The binder, a nanobody, covered an exposed β-strand and a neighbouring hydrophobic helix on a bacterial type II secretion system F family protein.

Target sequence: MPTYEYHAIRAEGDDEKSFIGGVVVAQSRKDAKEKLRGRGLKATMLRQAKGMVGLLRWFEADIR

Starting nanobody: QVQLQESGGGTVQPGGSLKLSCSAAPEITSFSFIMGWFRQAPGQEREFVAGIRPRGGRTYYADSVKGRFTISRDNAMNAVYLQMNSVKAEDTAVYYCAAIVRPSDDDMPILVIYWGQGTQVTVSS

This is the structural model for those sequences.
């Protein structure tokens, strides 16, 4: 499943104080936006990022 | 805000050693933050190098650095280190410290990453 690097703002207003970034696993760019929105994040940048796959496989396997 | 500051970058000869340090704000060590090192060479995507868990100290390495690099952390000092041994020309990159957070335990597909500003490592022949 593709991995996207994102920059986002919290969907609480138009203030700039809640900038955040990271990675999201999604089947498409549209799916990535929907997942981020479900967490209250409005994506300002999305880019497929293959260099992060090893890290996310680690998280998916067993990190609690 | 999460604050990360890398240091220890510089020029090193092939086969040499270098130790990078990352100072983290105190609130990082009290959370379930995974700490990691990433690197970006000119014209390439940023890639994962090494990671270390907050508890148990379990480590993970990219295949390209296994056996040569060692990640460690000192929770009392709020610091993470990358010991780089047997360095090669392909290790030339900007190295970034990162704090990696899962916002919720039940949402595996989303991670939040806080990045340091980066420190340059140059392996010169």
């Amino acid at each position: 499943m593709p991995t996207y690097e994102y920059h986002a703002i919290r969907a609480e207003g138009d203030d700039e104080k809640s900038f955040i970034g990271g990675v999201v696993v999604a089947q498409s760019r549209k799916d990535a936006k929907e997942k981020l929105r479900g967490r209250g994040l409005k994506a300002t940048m999305l880019r497929q990022a293959k260099g992060m796959v090893g890290l996310l496989r680690w998280f998916e396997a067993d990190i609690r | 805000q999460v604050q990360l500051q890398e240091s220890g970058g510089g020029t090193v000869q092939p086969g040499g050693s270098l130790k990078l340090s990352c100072s983290a704000a105190p609130e990082i060590t009290s959370f379930s933050f995974i700490m990691g090192w990433f690197r970006q060479a000119p014209g390439q995507e940023r890639e994962f190098v090494a990671g270390i868990r907050p508890r148990g100290g379990r480590t993970y390495y990219a295949d390209s650095v296994k056996g040569r690099f060692t990640i460690s952390r000192d929770n009392a000092m709020n610091a993470v280190y990358l010991q780089m041994n047997s360095v090669k020309a392909e290790d030339t990159a900007v190295y970034y410290c990162a704090a990696i957070v899962r916002p919720s335990d039940d949402d595996m597909p989303i991670l939040v990453i806080y990045w340091g500003q980066g420190t340059q490592v140059t392996v010169s022949s």

All structures and outcomes here were computed, and none was measured. Numbering runs sequentially along each chain rather than following an antibody scheme.

In the starting model, CDR3 residues 109, 111 and 113 paired through their backbone with the target's Val25, Val23 and Gly21. The target's helix, bearing Leu55, Trp58 and Phe59, lay against the nanobody's framework and loops. Each step altered the parent sequence, the best design up to then.

The first step changed arginine 53 to tyrosine, isoleucine 100 to threonine and valine 112 to alanine, and the variant was predicted to bind worse than the parent sequence. The original residues had touched the target's Trp58, Leu55 and Phe59, and Ile20, respectively. The variant could not be placed reliably, so lost hydrophobic bulk at 100 and 112 was only a possible cause.

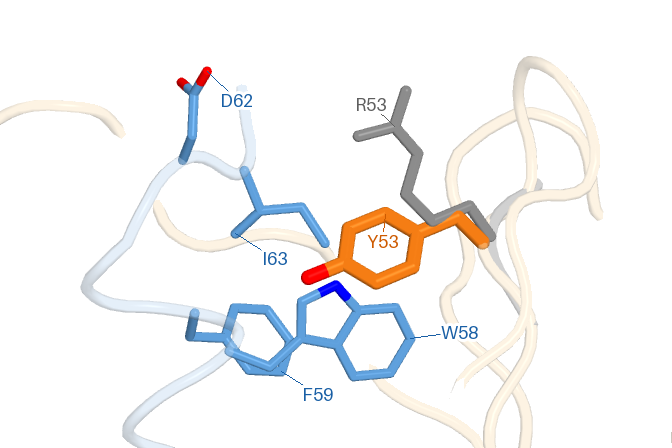
Arginine 53 to tyrosine, overlaid on the earlier pose near the target's Trp58 and Asp62, with the old side chain gray, the new one orange and the target's residues blue. In every panel, a dashed line is a polar contact in that particular model; the description keeps to bonds found in a majority of the models.

Changing arginine 102 to tyrosine, proline 109 to glycine and leucine 111 to arginine appeared detrimental to predicted binding. Arg102 had met the target's Ile63, and the other two had paired with its strand, Leu111 also touching Val23 and Phe59. No dependable pose emerged, but a flexible glycine and a charge among hydrophobic neighbours could each have unsettled the pairing.

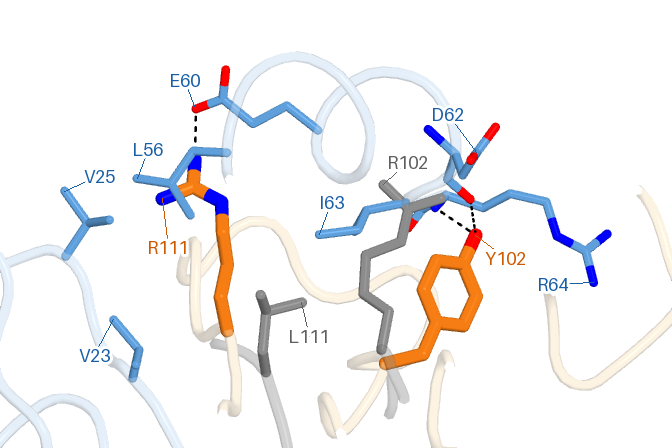
Leucine 111 to arginine and arginine 102 to tyrosine, with the target's Val23, Val25, Ile63 and Arg64.

Next came isoleucine 34 to tyrosine, aspartate 106 to serine and proline 109 to isoleucine. The computed outcome was an improvement, and all three were kept. Tyr34, in CDR1, retained the target's Trp58 and Phe59 and added a hydrogen bond to Asp62, which isoleucine's side chain cannot make. Ile109 preserved the backbone bond to Val25 and reached Lys35. Position 106 made no lasting contact either way, and the binder's Arg53 left Trp58. The new contacts plausibly helped, though no change was isolated.

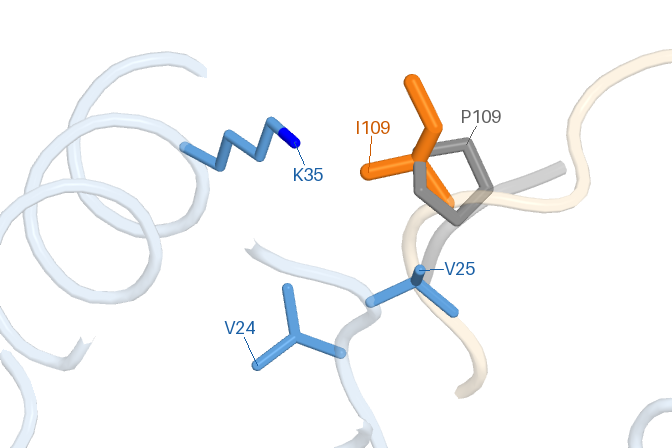
Proline 109 to isoleucine, with the target's Val24, Val25 and Lys35.

Applied to this binder, arginine 55 to serine was predicted to be about neutral and was not adopted. Neither side chain at this CDR2 position engaged the target consistently.

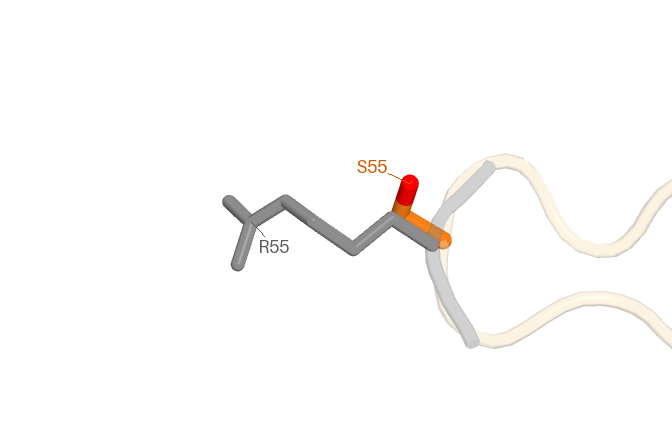
Arginine 55 to serine, with no target residue close enough to draw.

With tyrosine 60 to asparagine, leucine 111 to arginine and isoleucine 113 to alanine, the nanobody was a worse predicted binder than the parent sequence. Tyr60 had covered the target's Arg57, Trp58 and Ala61, whereas asparagine reached only Trp58. Arg111 traded Leu55 and Phe59 for Ile20, and Ala113 lost steady contact. The backbone bonds from 109, 111 and 113 all disappeared, suggesting that strand pairing depended on suitable side chains.

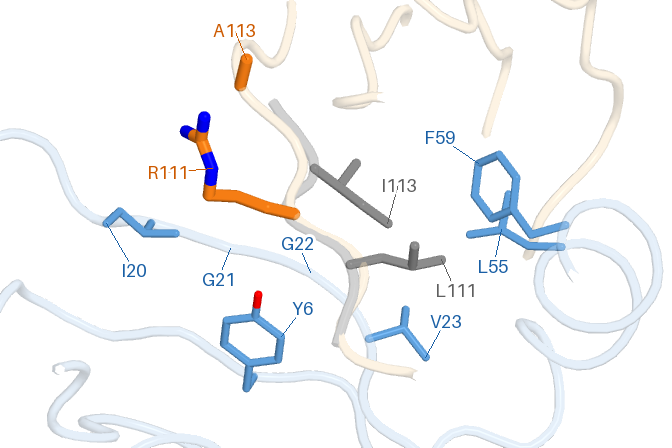
Leucine 111 to arginine and isoleucine 113 to alanine, with the target's Gly21, Val23, Leu55 and Phe59.

Aspartate 107 to tyrosine, leucine 111 to histidine and isoleucine 113 to tyrosine together appeared harmful to modelled binding. Tyr107 gave up a salt bridge with the target's Arg39 and merely grazed Val25. His111 hydrogen-bonded to Tyr6 but left Leu55 and Phe59, and both it and Tyr113 settled against Ile20. Again the strand pairing was lost, probably the main cost.

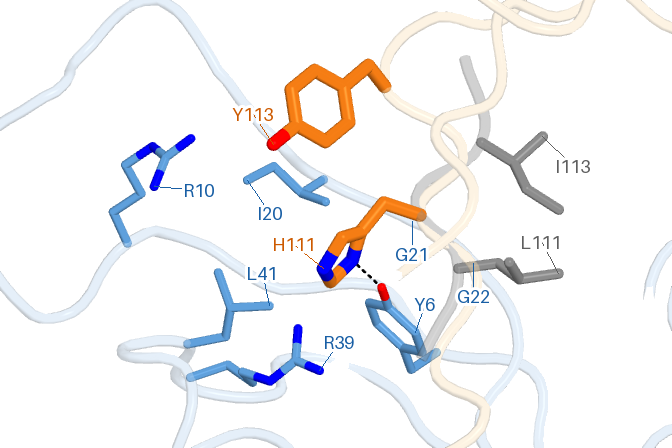
Leucine 111 to histidine and isoleucine 113 to tyrosine, with the target's Tyr6, Ile20 and Gly21.

The following step made three changes: arginine 53 to glycine, tyrosine 60 to arginine and isoleucine 113 to leucine. Predicted binding declined. Gly53 forfeited the salt bridge that Arg53 now made with the target's Asp62, and Arg60 kept Trp58 but lost Arg57 and Ala61. Leu113 held the backbone bond to Gly21 while exchanging Val23 for Leu55. With the binder's Phe48 also leaving Trp58, a looser hold on the helix seemed the likelier cause.

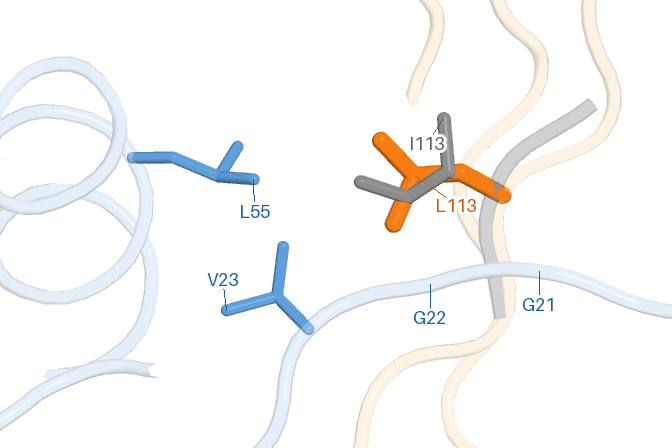
Isoleucine 113 to leucine, with the target's Gly21, Gly22, Val23 and Leu55.

Glycine 51 to arginine, tyrosine 60 to tryptophan and leucine 111 to phenylalanine were predicted to be strongly detrimental. The binder's Gly51 and Tyr60 had flanked the target's Trp58, while Leu111 had rested against Leu55 and Phe59. All three replacements were larger and may have crowded the helix, although the pose was too uncertain to show it.

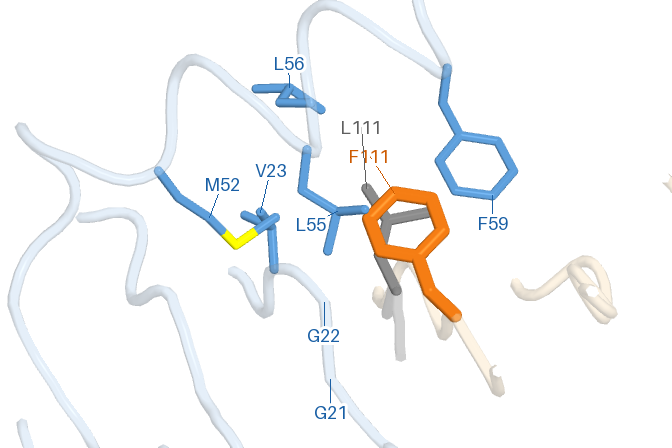
Leucine 111 to phenylalanine, with the target's Val23, Leu55 and Phe59.

The variant carrying tyrosine 60 to leucine, arginine 102 to tyrosine and valine 112 to leucine was expected to bind far worse than the parent sequence. The original residues had met the target's Arg57, Trp58 and Ala61, its Phe59, and its Ile20, respectively. Without a trustworthy pose, the contacts could not explain the drop.

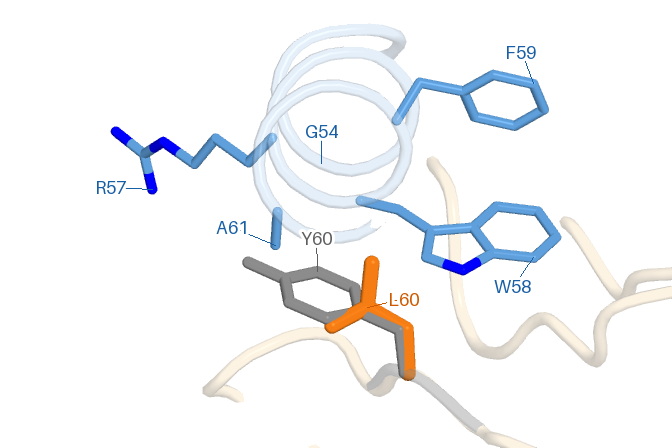
Tyrosine 60 to leucine, overlaid on the earlier pose, with the target's Arg57, Trp58 and Ala61.

Methionine 108 to aspartate appeared beneficial to predicted binding and was carried forward. Methionine had lain against the target's Phe59 and Ile63, whereas aspartate formed a salt bridge with Lys35 on another helix. That charge pair apparently outweighed the lost hydrophobic contacts, including Ile109's with Lys35, and the loss of the binder's salt bridges from Asp107 to Arg39 and from Arg46 to Glu5.

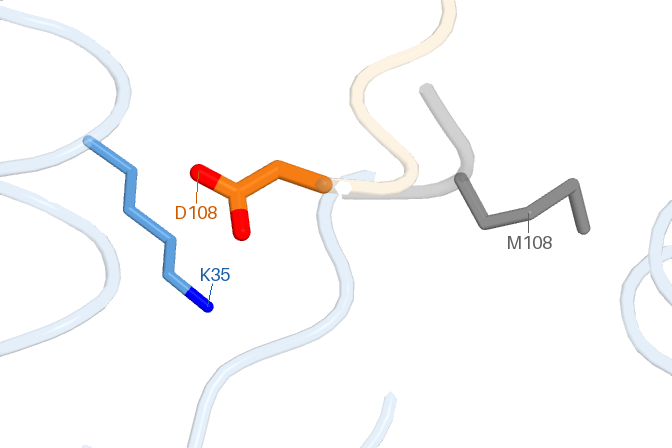
Methionine 108 to aspartate beside the target's Lys35, with the old binder laid onto the new pose.

Isoleucine 110 was then changed to leucine. Computed binding stayed about the same, and isoleucine remained. Leucine kept the target's Lys35 and swapped Arg39 for Val24 and Leu36, apparently an even trade between similar side chains.

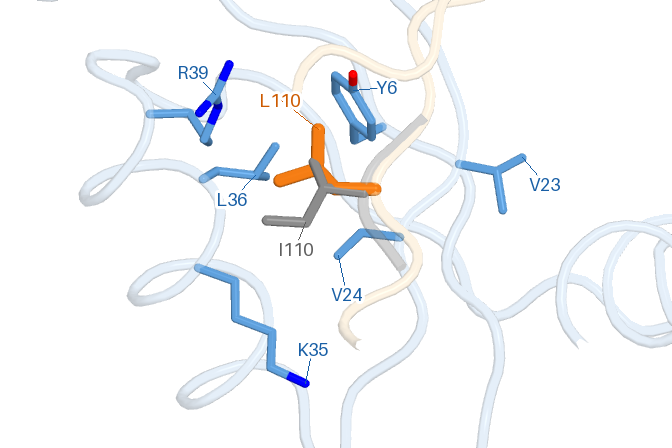
Isoleucine 110 to leucine, with the target's Val24, Lys35, Leu36 and Arg39.

Proline 103 to leucine, aspartate 107 to serine and valine 112 to glutamine were together predicted to be beneficial, and entered the parent sequence. Where proline had simply touched the target's Arg39, Leu103 hydrogen-bonded to it through its backbone, perhaps because the loop was freer. Position 107 had no lasting partner before or after, Gln112 kept valine's contact with Ile20, and the binder's Ile109 gained Phe59. The credit could not be divided.

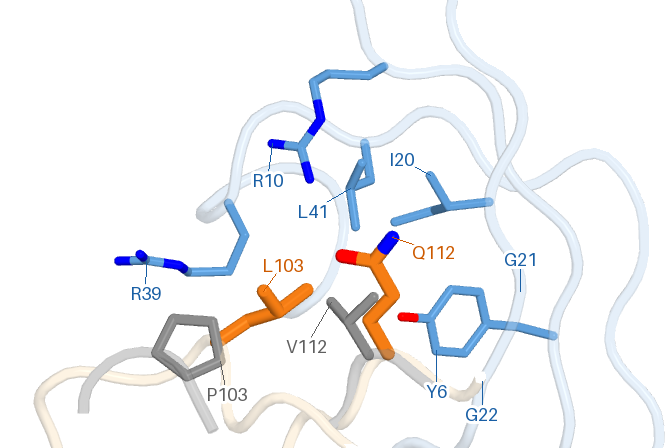
Valine 112 to glutamine and proline 103 to leucine, with the target's Ile20 and Arg39.

The arginine 102 to aspartate variant was a worse predicted binder than the parent sequence. Arg102 had sat near the target's Arg64, so reversing its charge removed a possible repulsion, but no salt bridge formed. Both side chains touched Phe59. The binder's Ile109 lost Phe59 while its Glu45 gained contact with Lys50, which left the decline largely unexplained.

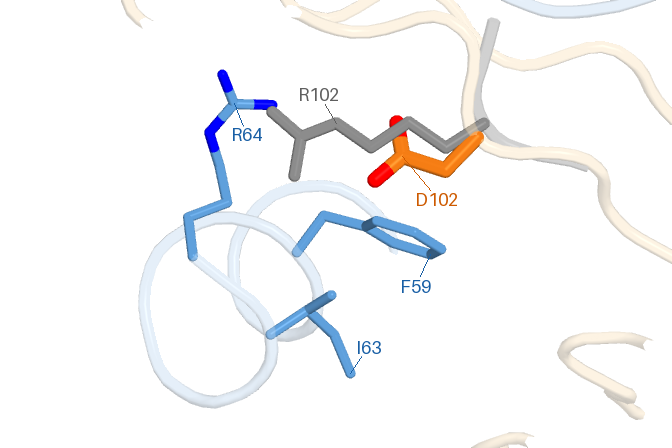
Arginine 102 to aspartate, with the target's Phe59, Ile63 and Arg64.

Arginine 102 to proline, glutamine 112 to glutamate and isoleucine 113 to tyrosine appeared very damaging to modelled binding. Yet Pro102 still touched the target's Phe59, Glu112 kept Ile20 and added a salt bridge with Arg10, and Tyr113 retained the pairing with Gly21 while adding hydrogen bonds to Glu5 and Gly22. These contacts did not account for the result, though proline may have strained the loop.

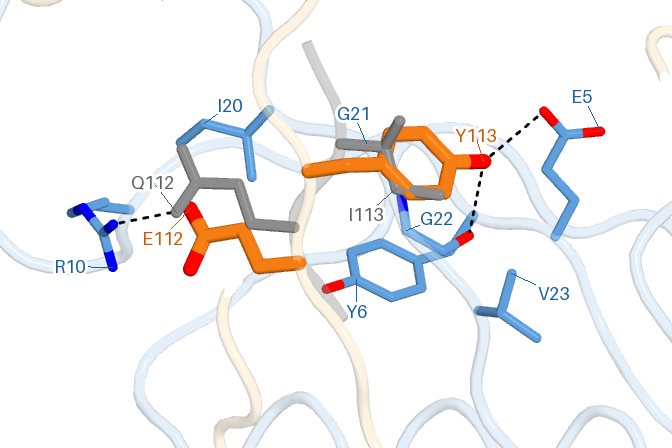
Isoleucine 113 to tyrosine and glutamine 112 to glutamate, with the target's Glu5, Arg10, Ile20 and Gly22.

Another step combined glycine 51 to isoleucine, tyrosine 60 to phenylalanine and isoleucine 100 to threonine. The predicted outcome was a large decline. Ile51 pressed against the target's Trp58, which glycine had only skimmed, and Phe60 kept Trp58 but lost Arg57. Thr100 still met Phe59, with a smaller, more polar side chain. Crowding, the missing tyrosine hydroxyl or a poorer hydrophobic match could each have contributed.

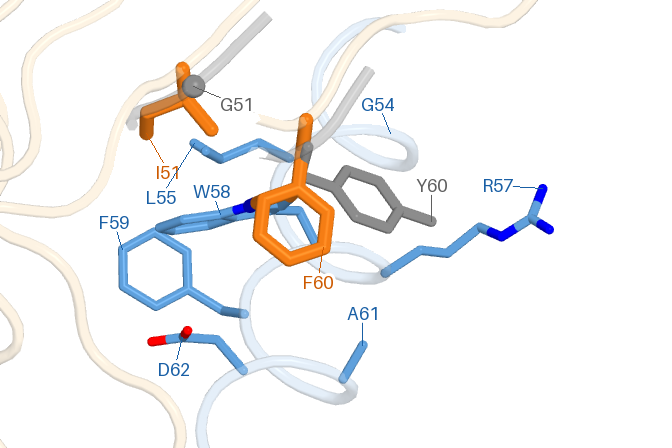
Tyrosine 60 to phenylalanine and glycine 51 to isoleucine, with the target's Arg57 and Trp58.

Methionine 35 to isoleucine was predicted to be roughly neutral and was not kept. Both side chains only brushed the target's Trp58, so little was apparently at stake.

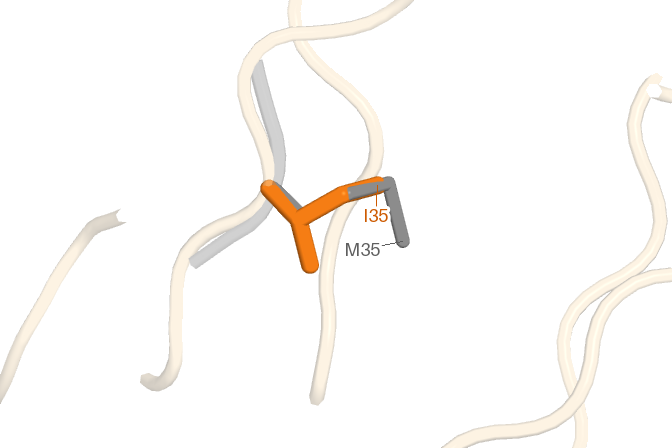
Methionine 35 to isoleucine, with no target residue close enough to draw.

The best design carried Tyr34, Leu103, Ser106, Ser107, Asp108, Ile109 and Gln112. Its interface was modelled with confidence, and it was predicted to bind far better than the starting nanobody.

Final sequence: QVQLQESGGGTVQPGGSLKLSCSAAPEITSFSFYMGWFRQAPGQEREFVAGIRPRGGRTYYADSVKGRFTISRDNAMNAVYLQMNSVKAEDTAVYYCAAIVRLSDSSDIILQIYWGQGTQVTVSS

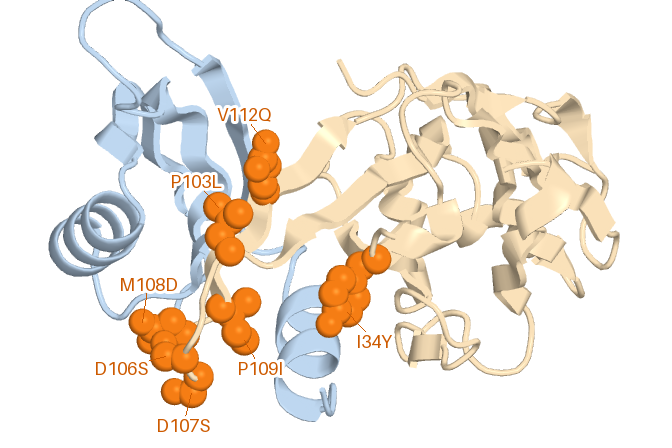
The final complex, with the target pale blue, the binder pale orange and the side chains that differ from the start as orange spheres.

For this target, the predictions favored a CDR3 paired along Gly21, Val23 and Val25, with branched aliphatic residues at binder positions 109, 111 and 113, and isoleucine or leucine at 110. They favored enclosing the target's Leu55, Trp58 and Phe59 with the binder's aromatic Tyr34, Phe48 and Tyr60, together with Ile100 and Leu111. Around that core, the preferred design had polar partners for the target's charges: Asp108 for Lys35, Asp105 and the Leu103 backbone for Arg39, Tyr34 and Arg53 for Asp62, and Asp63 for Arg57.

The predictions argued against aspartate at binder position 102, where arginine did better despite the nearby positive charge. Variants that enlarged the binder's Gly51, replaced Tyr60, put threonine at 100 or put charged or aromatic residues at 111 also fared worse, although those changes always came with others, so each remains a caution rather than a rule.